Mutating a minibinder against a DinB family protein

The target is a DinB family protein from Bacillaceae.

Target sequence: MDRAVWKLAEDVRGYTLDILDSIPEELTDVVPEGFNNSVRWNAGHILLDQYLWFYHKIDDSMPLAEIAPFFSYGSSPRDWTEDNQPPSIGEIKRLLKEQIPFLKETFAARFDERLNEESEHGIRTIGDVIPRTIYHEGLHTGTLISLRKKLLDQ

Starting binder sequence: SSSSLSESEKQNVKLFKIQVKRLSEQYKDNPKIQKYLKEYDDALSKGDKTDMKEVYAANVKVQMLI

The two are predicted to dock like this:
């Protein structure tokens, strides 16, 4: 089992949470000029995408599948209505904090387990997923940093 | 499988239909994505026969290409 890649995943998630904690909650649903999505959308997208990558091509049921309509590519905060909202930013932060420990516990003994078929990106084992998800989280953490700057008008 | 959709599942189907239309326009020149979007749209168009496991699986196939 490659302990270094789990440690990096934990460190990256820590940075994500630190950035989210630095953004006033009242600004997390604002979509500023030049951006397609909000802070809450990006946080939820990180949460969703992590589960999508781990659970694609295996028989296990994906946790939180019901959030996909709110945070999948192609969705937008403008589609969220008063009567149909995704989880709050506070709940998303809690779920993000719990997610990496949950995945570590769930997949620690399954790191070398092969996917049912090769992923579209040539990923063959559950363990190969982890570096991909770290990269993807970094893309959206970069977007969160840019959103923070714009929202604070600096 | 055949199932009766909850109100929240009906709302989710409506959101997914909007997303399929957006992605279809955004990736109109990508035949591979268009193929999976057709499968996704088909899964979303079964009315009372809608199987949410099939819908989520179709979503995953598209999301993993993007």
């Amino acid at each position: 089992m490659d302990r270094a890649v789990w440690k990096l995943a934990e460190d990256v998630r820590g940075y994500t949470l630190d950035i989210l904690d630095s953004i006033p909650e009242e600004l997390t649903d604002v979509v500023p000029e030049g951006f397609n999505n909000s802070v809450r959308w990006n946080a939820g997208h990180i949460l969703l995408d992590q589960y999508l990558w781990f659970y694609h091509k295996i028989d296990d049921s994906m946790p939180l599948a019901e959030i996909a309509p709110f945070f999948s590519y192609g969705s937008s905060p403008r589609d969220w209505t008063e009567d149909n909202q995704p989880p709050s930013i506070g709940e998303i932060k809690r779920l993000l904090k719990e997610q990496i420990p949950f995945l570590k516990e769930t997949f620690a003994a399954r790191f070398d387990e092969r996917l049912n078929e090769e992923s579209e990106h040539g990923i063959r084992t559950i363990g190969d997923v982890i570096p991909r998800t770290i990269y993807h989280e970094g893309l959206h953490t970069g977007t969160l940093i840019s959103l923070r700057k714009k929202l604070l008008d600096q | 499988s055949s199932s009766s959709l909850s109100e929240s599942e009906k709302q989710n189907v409506k959101l997914f239909k909007i997303q399929v239309k957006r992605l279809s326009e955004q990736y109109k020149d990508n035949p591979k994505i268009q193929k999976y979007l057709k499968e996704y749209d088909d899964a979303l168009s079964k009315g009372d026969k809608t199987d949410m496991k099939e819908v989520y699986a179709a979503n995953v196939k598209v999301q993993m290409l993007i």

All structures and outcomes described here come from computation, and are plausible predictions that no measurement has verified.

1. For binding to the target, R22L+L23I is predicted to be very harmful. In the parent sequence, R22 on the binder's first helix forms a salt bridge with target D79 and a hydrogen bond to the backbone of target G74, while L23 rests against target Y73 and G74. Leucine can make neither of the arginine's bonds. The variant cannot be placed reliably on the target, so the two mutations cannot be judged separately.

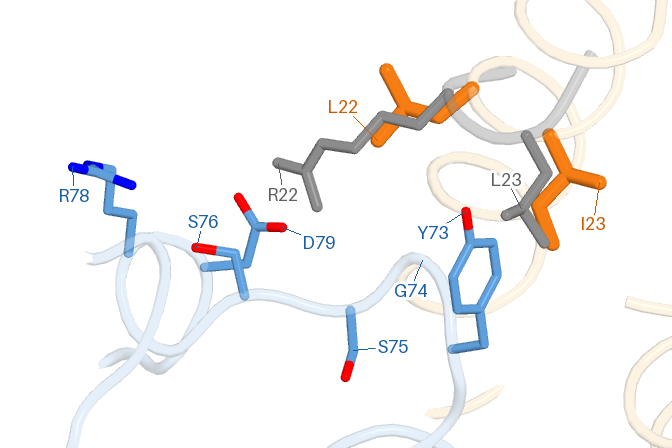
R22L+L23I near target Y73, G74, R78 and D79, with old side chains in gray, new ones in orange and target residues in blue. Dashes in these pictures mark polar contacts in a single prediction; the text goes by what most predictions agree on, which may be fewer bonds.

2. Under Q11L+F16L, predicted binding is essentially unaffected. Both positions lie on the first helix. L11 touches target N84 as the glutamine does, and L16 keeps target P69 but gives up A68. A backbone hydrogen bond between binder M64 and target H121 also disappears. Position 16 apparently can manage without an aromatic ring, and the parent sequence is kept.

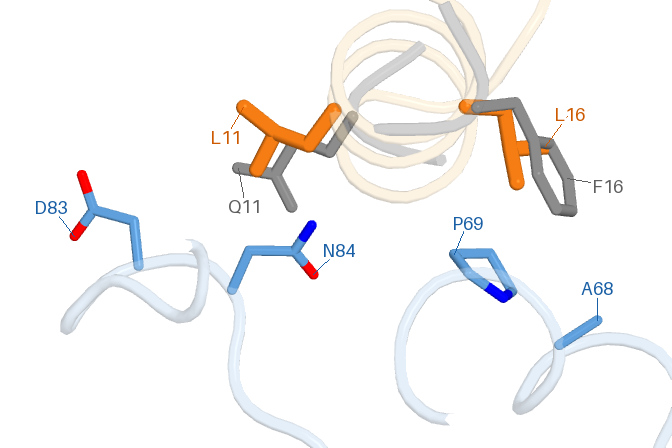
Q11L+F16L beside target A68, P69, D83 and N84.

3. Against the target, the N12Y+M64L variant is predicted to perform better than the parent sequence. On the first helix, N12 reaches only target P69, whereas tyrosine extends over target E66, P69 and F70. On the third helix, L64 keeps the methionine's contacts with target W53, H56 and H121 but loses L52. An aromatic ring suits a proline and phenylalanine surface and may explain the gain, though neither mutation is tested alone. Both are carried forward.

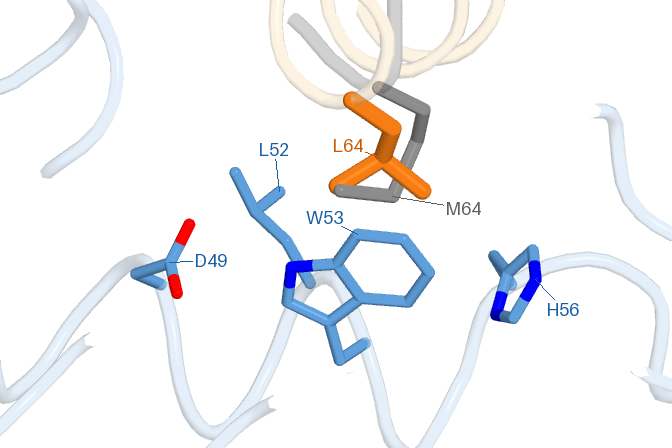
M64L among target D49, L52, W53 and H56.

4. For binding to the target, Q11E+F16Y is expected to be harmful. E11 only grazes target N84, Y16 retains the contacts with target A68 and P69, and binder Y56 loses target A65. A new negative charge near target D83 could be unfavorable, as could a hydroxyl beside a nonpolar patch, but the contacts do not decide between these readings. Neither mutation is kept.

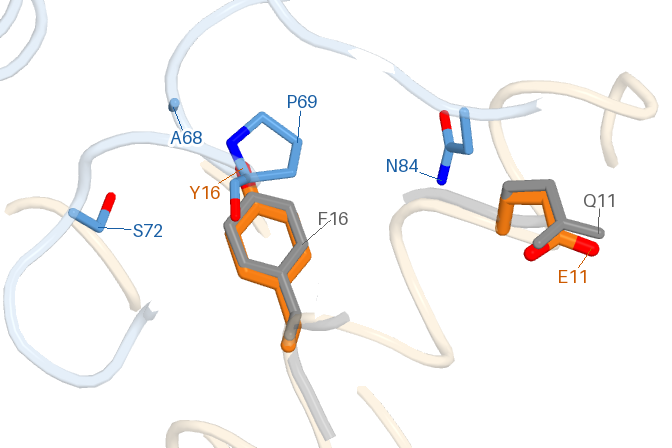
Q11E+F16Y with target A68, P69, S72 and N84.

5. Under F16M+Q63T, modelled binding is much worse. Q63, on the third helix, lies against target L52, S72 and Y73 and hydrogen bonds to the Y73 backbone. The shorter threonine keeps only a contact with Y73, without the bond. M16 leaves target A68 and P69 and merely brushes S72 and Y73. Binder Y12 also loses target E66, and binder Q19 loses its hydrogen bond to the target P69 backbone. The pair seems to loosen both helices and is dropped.

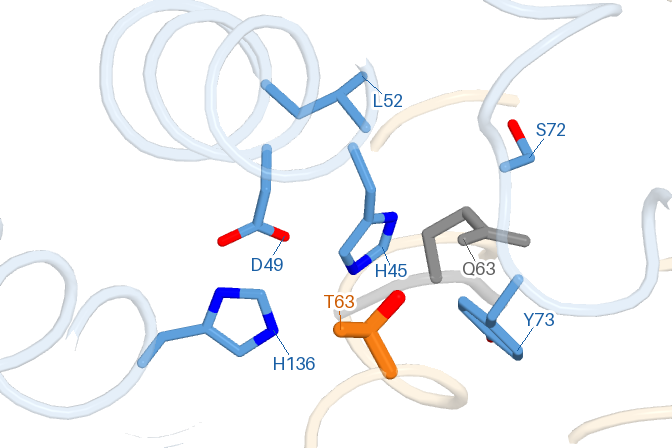
Q63T near target L52, S72 and Y73.

6. Against the target, the V60A+L65A variant is predicted to outperform the parent sequence. Both mutations shorten side chains on the third helix, leaving only faint contact between A60 and target L52 and H56, and between binder A65 and target E120. Binder Y36 loses its hydrogen bond to E120, but binder L64 gains target L52. Less bulk may let the helix settle more comfortably, although the contacts explain the gain only in part. This variant becomes the parent sequence.

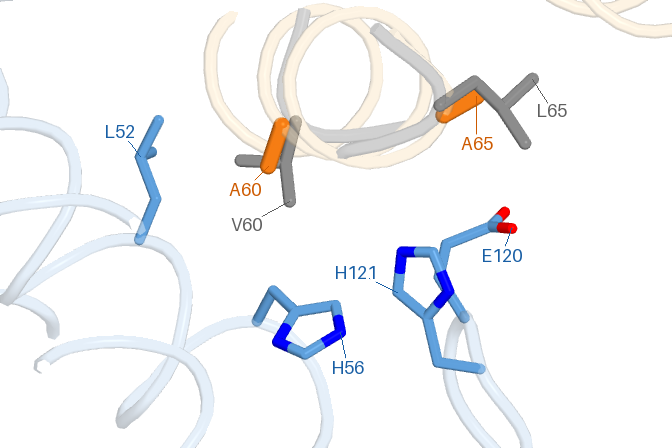
V60A+L65A facing target L52, H56, E120 and H121.

7. For binding to the target, R22Y+L64V is computed to be detrimental. Y22 touches target G74 but makes neither the hydrogen bond to it nor the salt bridge with target D79. V64 trades target L52 for E120 while keeping W53 and H56. Binder I18 picks up D79, but binder Q19 loses target S75 and its bond to the P69 backbone. Losing these polar links is a plausible cause, and the parent sequence stands.

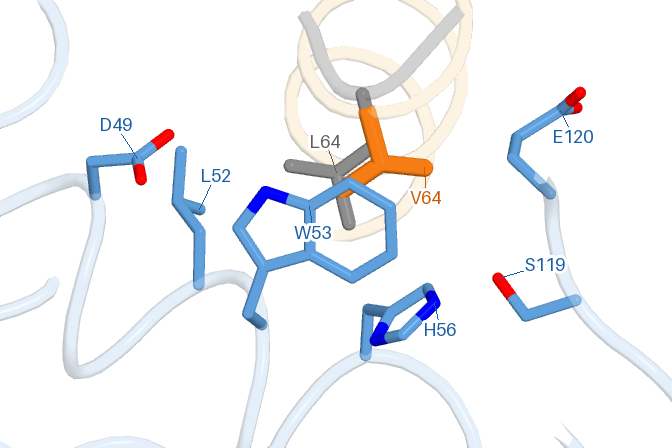
L64V among target L52, W53, H56 and E120.

8. Under L15E+L23P, predicted binding is far worse. L15, on the first helix, covers target P69, F70 and D79, whereas glutamate leaves all of them and just skims target N84. A carboxylate is a poor match for nonpolar rings next to an aspartate. P23 keeps target G74 but loses Y73, and proline tends to distort a helix. Either mutation could account for the result, and both are discarded.

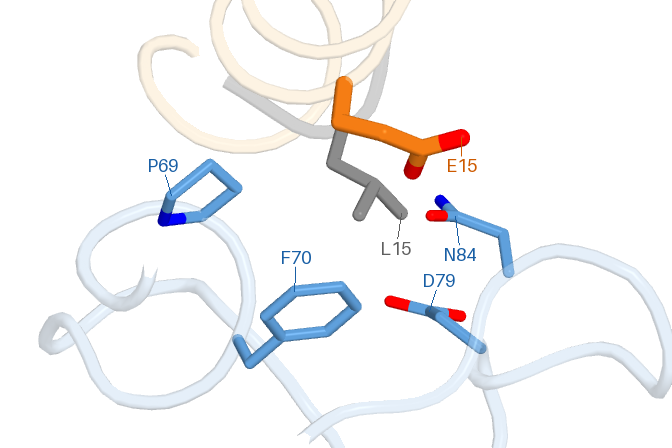
L15E beside target P69, F70, D79 and N84.

9. Against the target, the L15N+Q63R variant is expected to perform much worse than the parent sequence. No dependable bound arrangement emerges, so there are no new contacts to read. Asparagine removes the hydrophobic cover over target P69 and F70, and arginine puts a longer, charged side chain where glutamine fits against target L52, S72 and Y73. Either is a possible cause, and neither is retained.

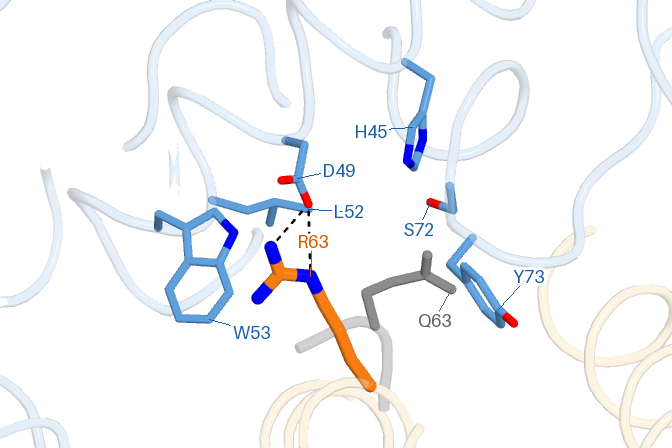
Q63R near target L52, W53, S72 and Y73.

10. For binding to the target, L15F+I66V is predicted to be inconsequential. F15 keeps target P69 and F70 and exchanges D79 for N84. V66, at the binder's C-terminus, touches target Y73 as isoleucine does. In contrast to the glutamate and asparagine variants, position 15 stays hydrophobic here, which suggests that this property matters more than exact shape. The parent sequence is unchanged.

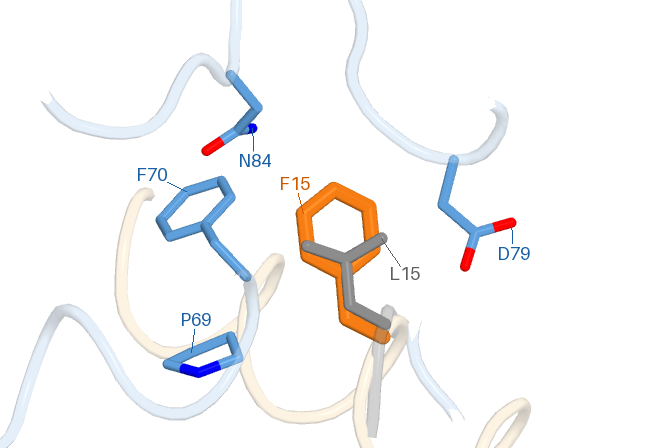
L15F against target P69, F70, D79 and N84.

11. Under S4K+A65L, computed binding is about the same. Position 4, in the binder's N-terminal loop, makes no lasting contact as serine or lysine. Restoring leucine at binder position 65 restores a fuller contact with target E120, with no evident benefit or cost. This hints that V60A matters more than L65A in variant 6, though S4K keeps the comparison from being clean. Neither mutation is adopted.

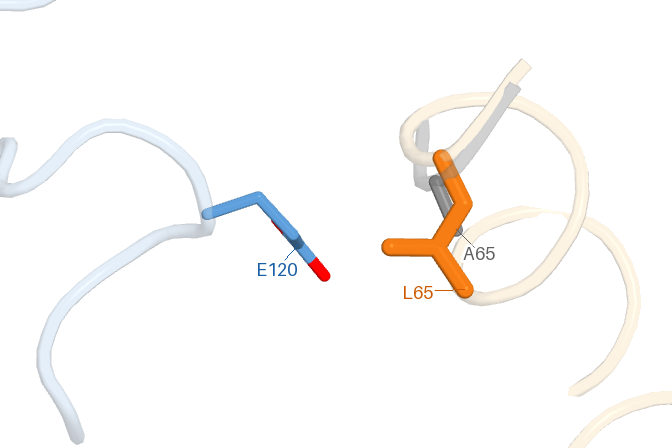
A65L next to target E120.

12. Against the target, the Q63V+A65K variant is predicted to fall short of the parent sequence. K65 gains a salt bridge with target E117, but V63 loses target L52, S72 and the backbone hydrogen bond to Y73, and now only rests against Y73. Threonine shows the same pattern in variant 5. The new charge pair probably cannot make up for the glutamine's reach and polar tip, and the variant is set aside.

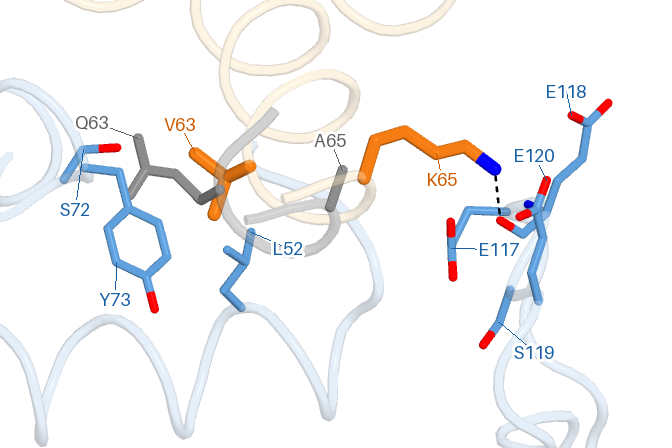
Q63V+A65K with target L52, S72, Y73, E117 and E120.

13. For binding to the target, L15Q+Y36E is modelled as harmful. Q15 holds on to target P69 but loses F70 and D79. On the second helix, Y36 has only a marginal contact with target E120, and glutamate has no persistent contact at all. The larger change is at position 15, where a polar residue again accompanies a decline, although E36 might also be repelled by E120. The parent sequence stays.

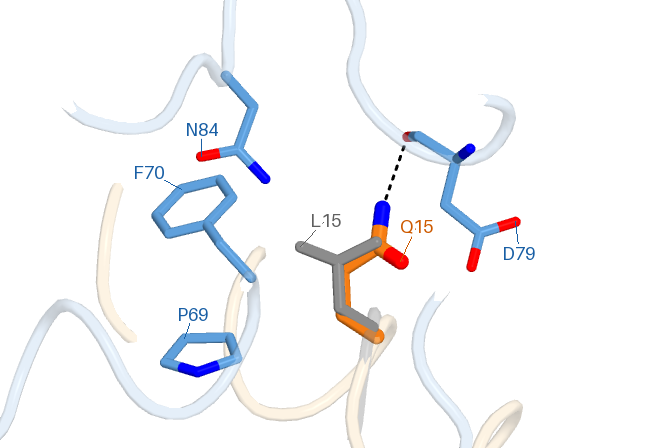
L15Q beside target P69, F70, D79 and N84.

14. Under L64I+A65Q, expected binding hardly changes. I64 meets target L52, W53 and H56 just as leucine does, and Q65, like alanine, scarcely reaches target E120. Binder Y56 adds a contact with target E66. The patch around W53 appears to accept either leucine isomer, and the mutations are not carried forward.

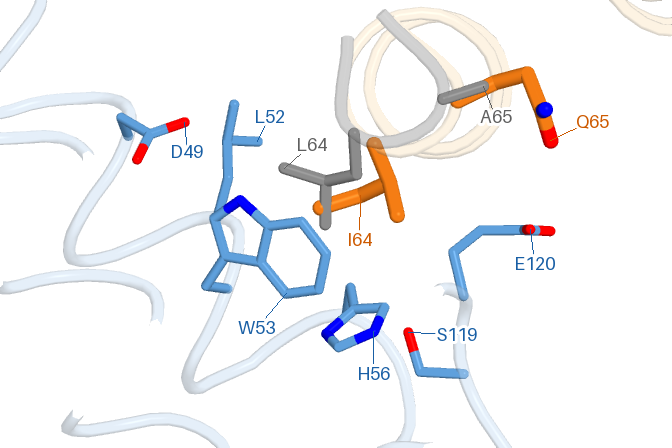
L64I+A65Q facing target L52, W53, H56 and E120.

15. Against the target, the Q11R+D48K variant is predicted to perform on par with the parent sequence. R11 keeps target N84 and adds a hydrogen bond to the backbone of target D83. Position 48, in a binder loop, stays away from the target with either charge. The added bond may be too exposed to water to contribute much, and the parent sequence is kept.

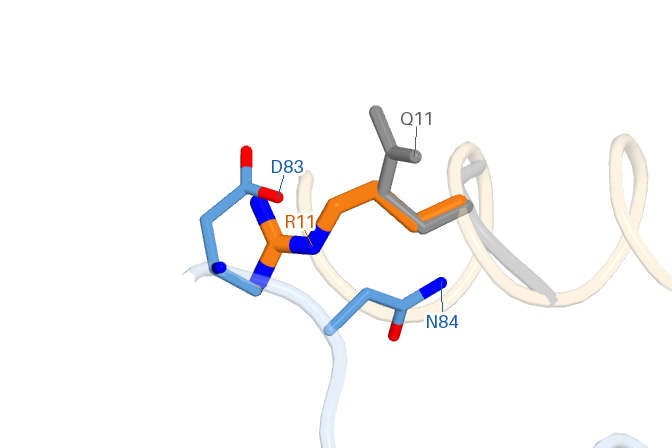
Q11R near target D83 and N84.

16. For binding to the target, Q11R+L64M makes no appreciable predicted difference. R11 again bonds to the target D83 backbone, and here it also lies against D83 and N84 and bonds to N84 through its own backbone. M64 covers target L52, W53 and H56 as leucine does. Returning to methionine at no apparent cost points toward N12Y as the useful mutation in variant 3, without proving it. The variant is not adopted.

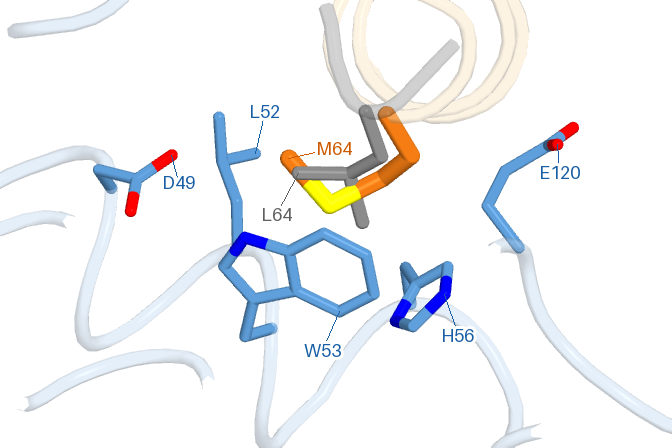
L64M among target L52, W53 and H56.

17. Under F16L+L64V, predicted binding stays about level. The smaller side chains give up some contact: L16 loses target A68 but keeps P69, and V64 loses target L52 but keeps W53 and H56. Target E66 now touches binder Y56 instead of binder Y12. Since valine is tolerated here, R22Y is the likelier source of the decline in variant 7. The parent sequence remains.

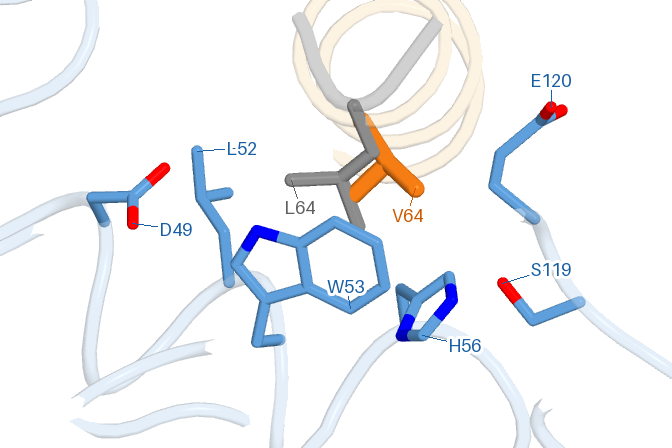
L64V beside target L52, W53 and H56.

18. Against the target, the F16W+R22Y variant is predicted to perform far worse than the parent sequence. Its position on the target is too uncertain for contacts to be read. Tyrosine cannot replace the arginine's salt bridge with target D79, and tryptophan may be too bulky beside target A68 and P69. The fall exceeds that of variant 7, so W16 may add a cost of its own. Both mutations are rejected.

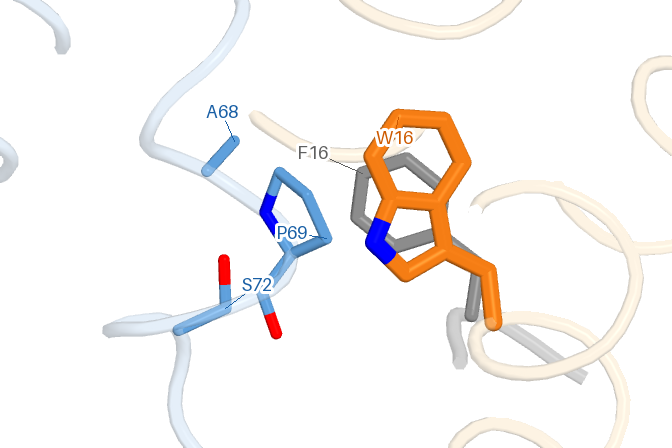
F16W near target A68, P69 and S72.

The best design overall is variant 6, which carries N12Y+V60A+M64L+L65A and is predicted, with a confidently modelled interface, to bind better than the starting design.

Final binder sequence: SSSSLSESEKQYVKLFKIQVKRLSEQYKDNPKIQKYLKEYDDALSKGDKTDMKEVYAANAKVQLAI

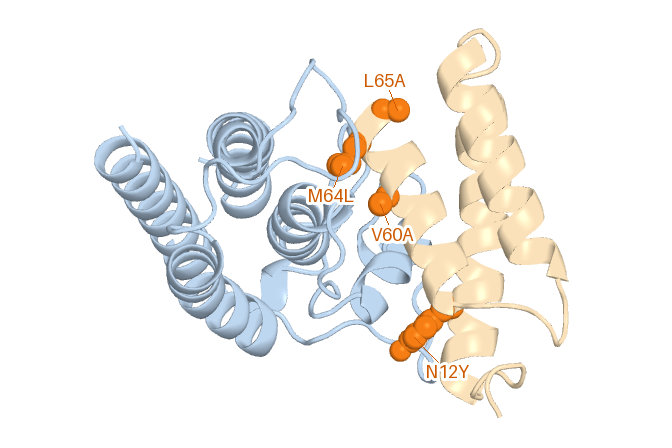
The whole final complex, with the target in pale blue, the binder in pale orange and side chains that differ from the start as orange spheres.

The predictions favor a binder that covers target P69 and F70 with its first helix, using tyrosine at position 12, leucine or phenylalanine at 15, and phenylalanine or leucine at 16. They favor keeping R22, which links target D79 and G74, and Q63, which reaches target L52 and S72 and bonds to the Y73 backbone. Every variant replacing either of these fares worse, though always with a second mutation. Binder L23 and I66 flank target Y73. Binder Q19, K32 and N59, never varied, supply polar links to the target's P69 backbone, E120 and S72, respectively.

On the third helix, the predictions favor a hydrophobic residue at position 64 against target W53 and H56, where leucine, isoleucine, methionine and valine can all serve, and possibly a small residue at 60. Binder positions 11 and 65 are fairly permissive, and extra bonds there bring no evident gain. The predictions argue against polar residues at 15, short branched residues or arginine at 63, and loss of the arginine at 22. Less certainly, they also disfavor proline at 23, glutamate at 11, and tyrosine, methionine or tryptophan at 16.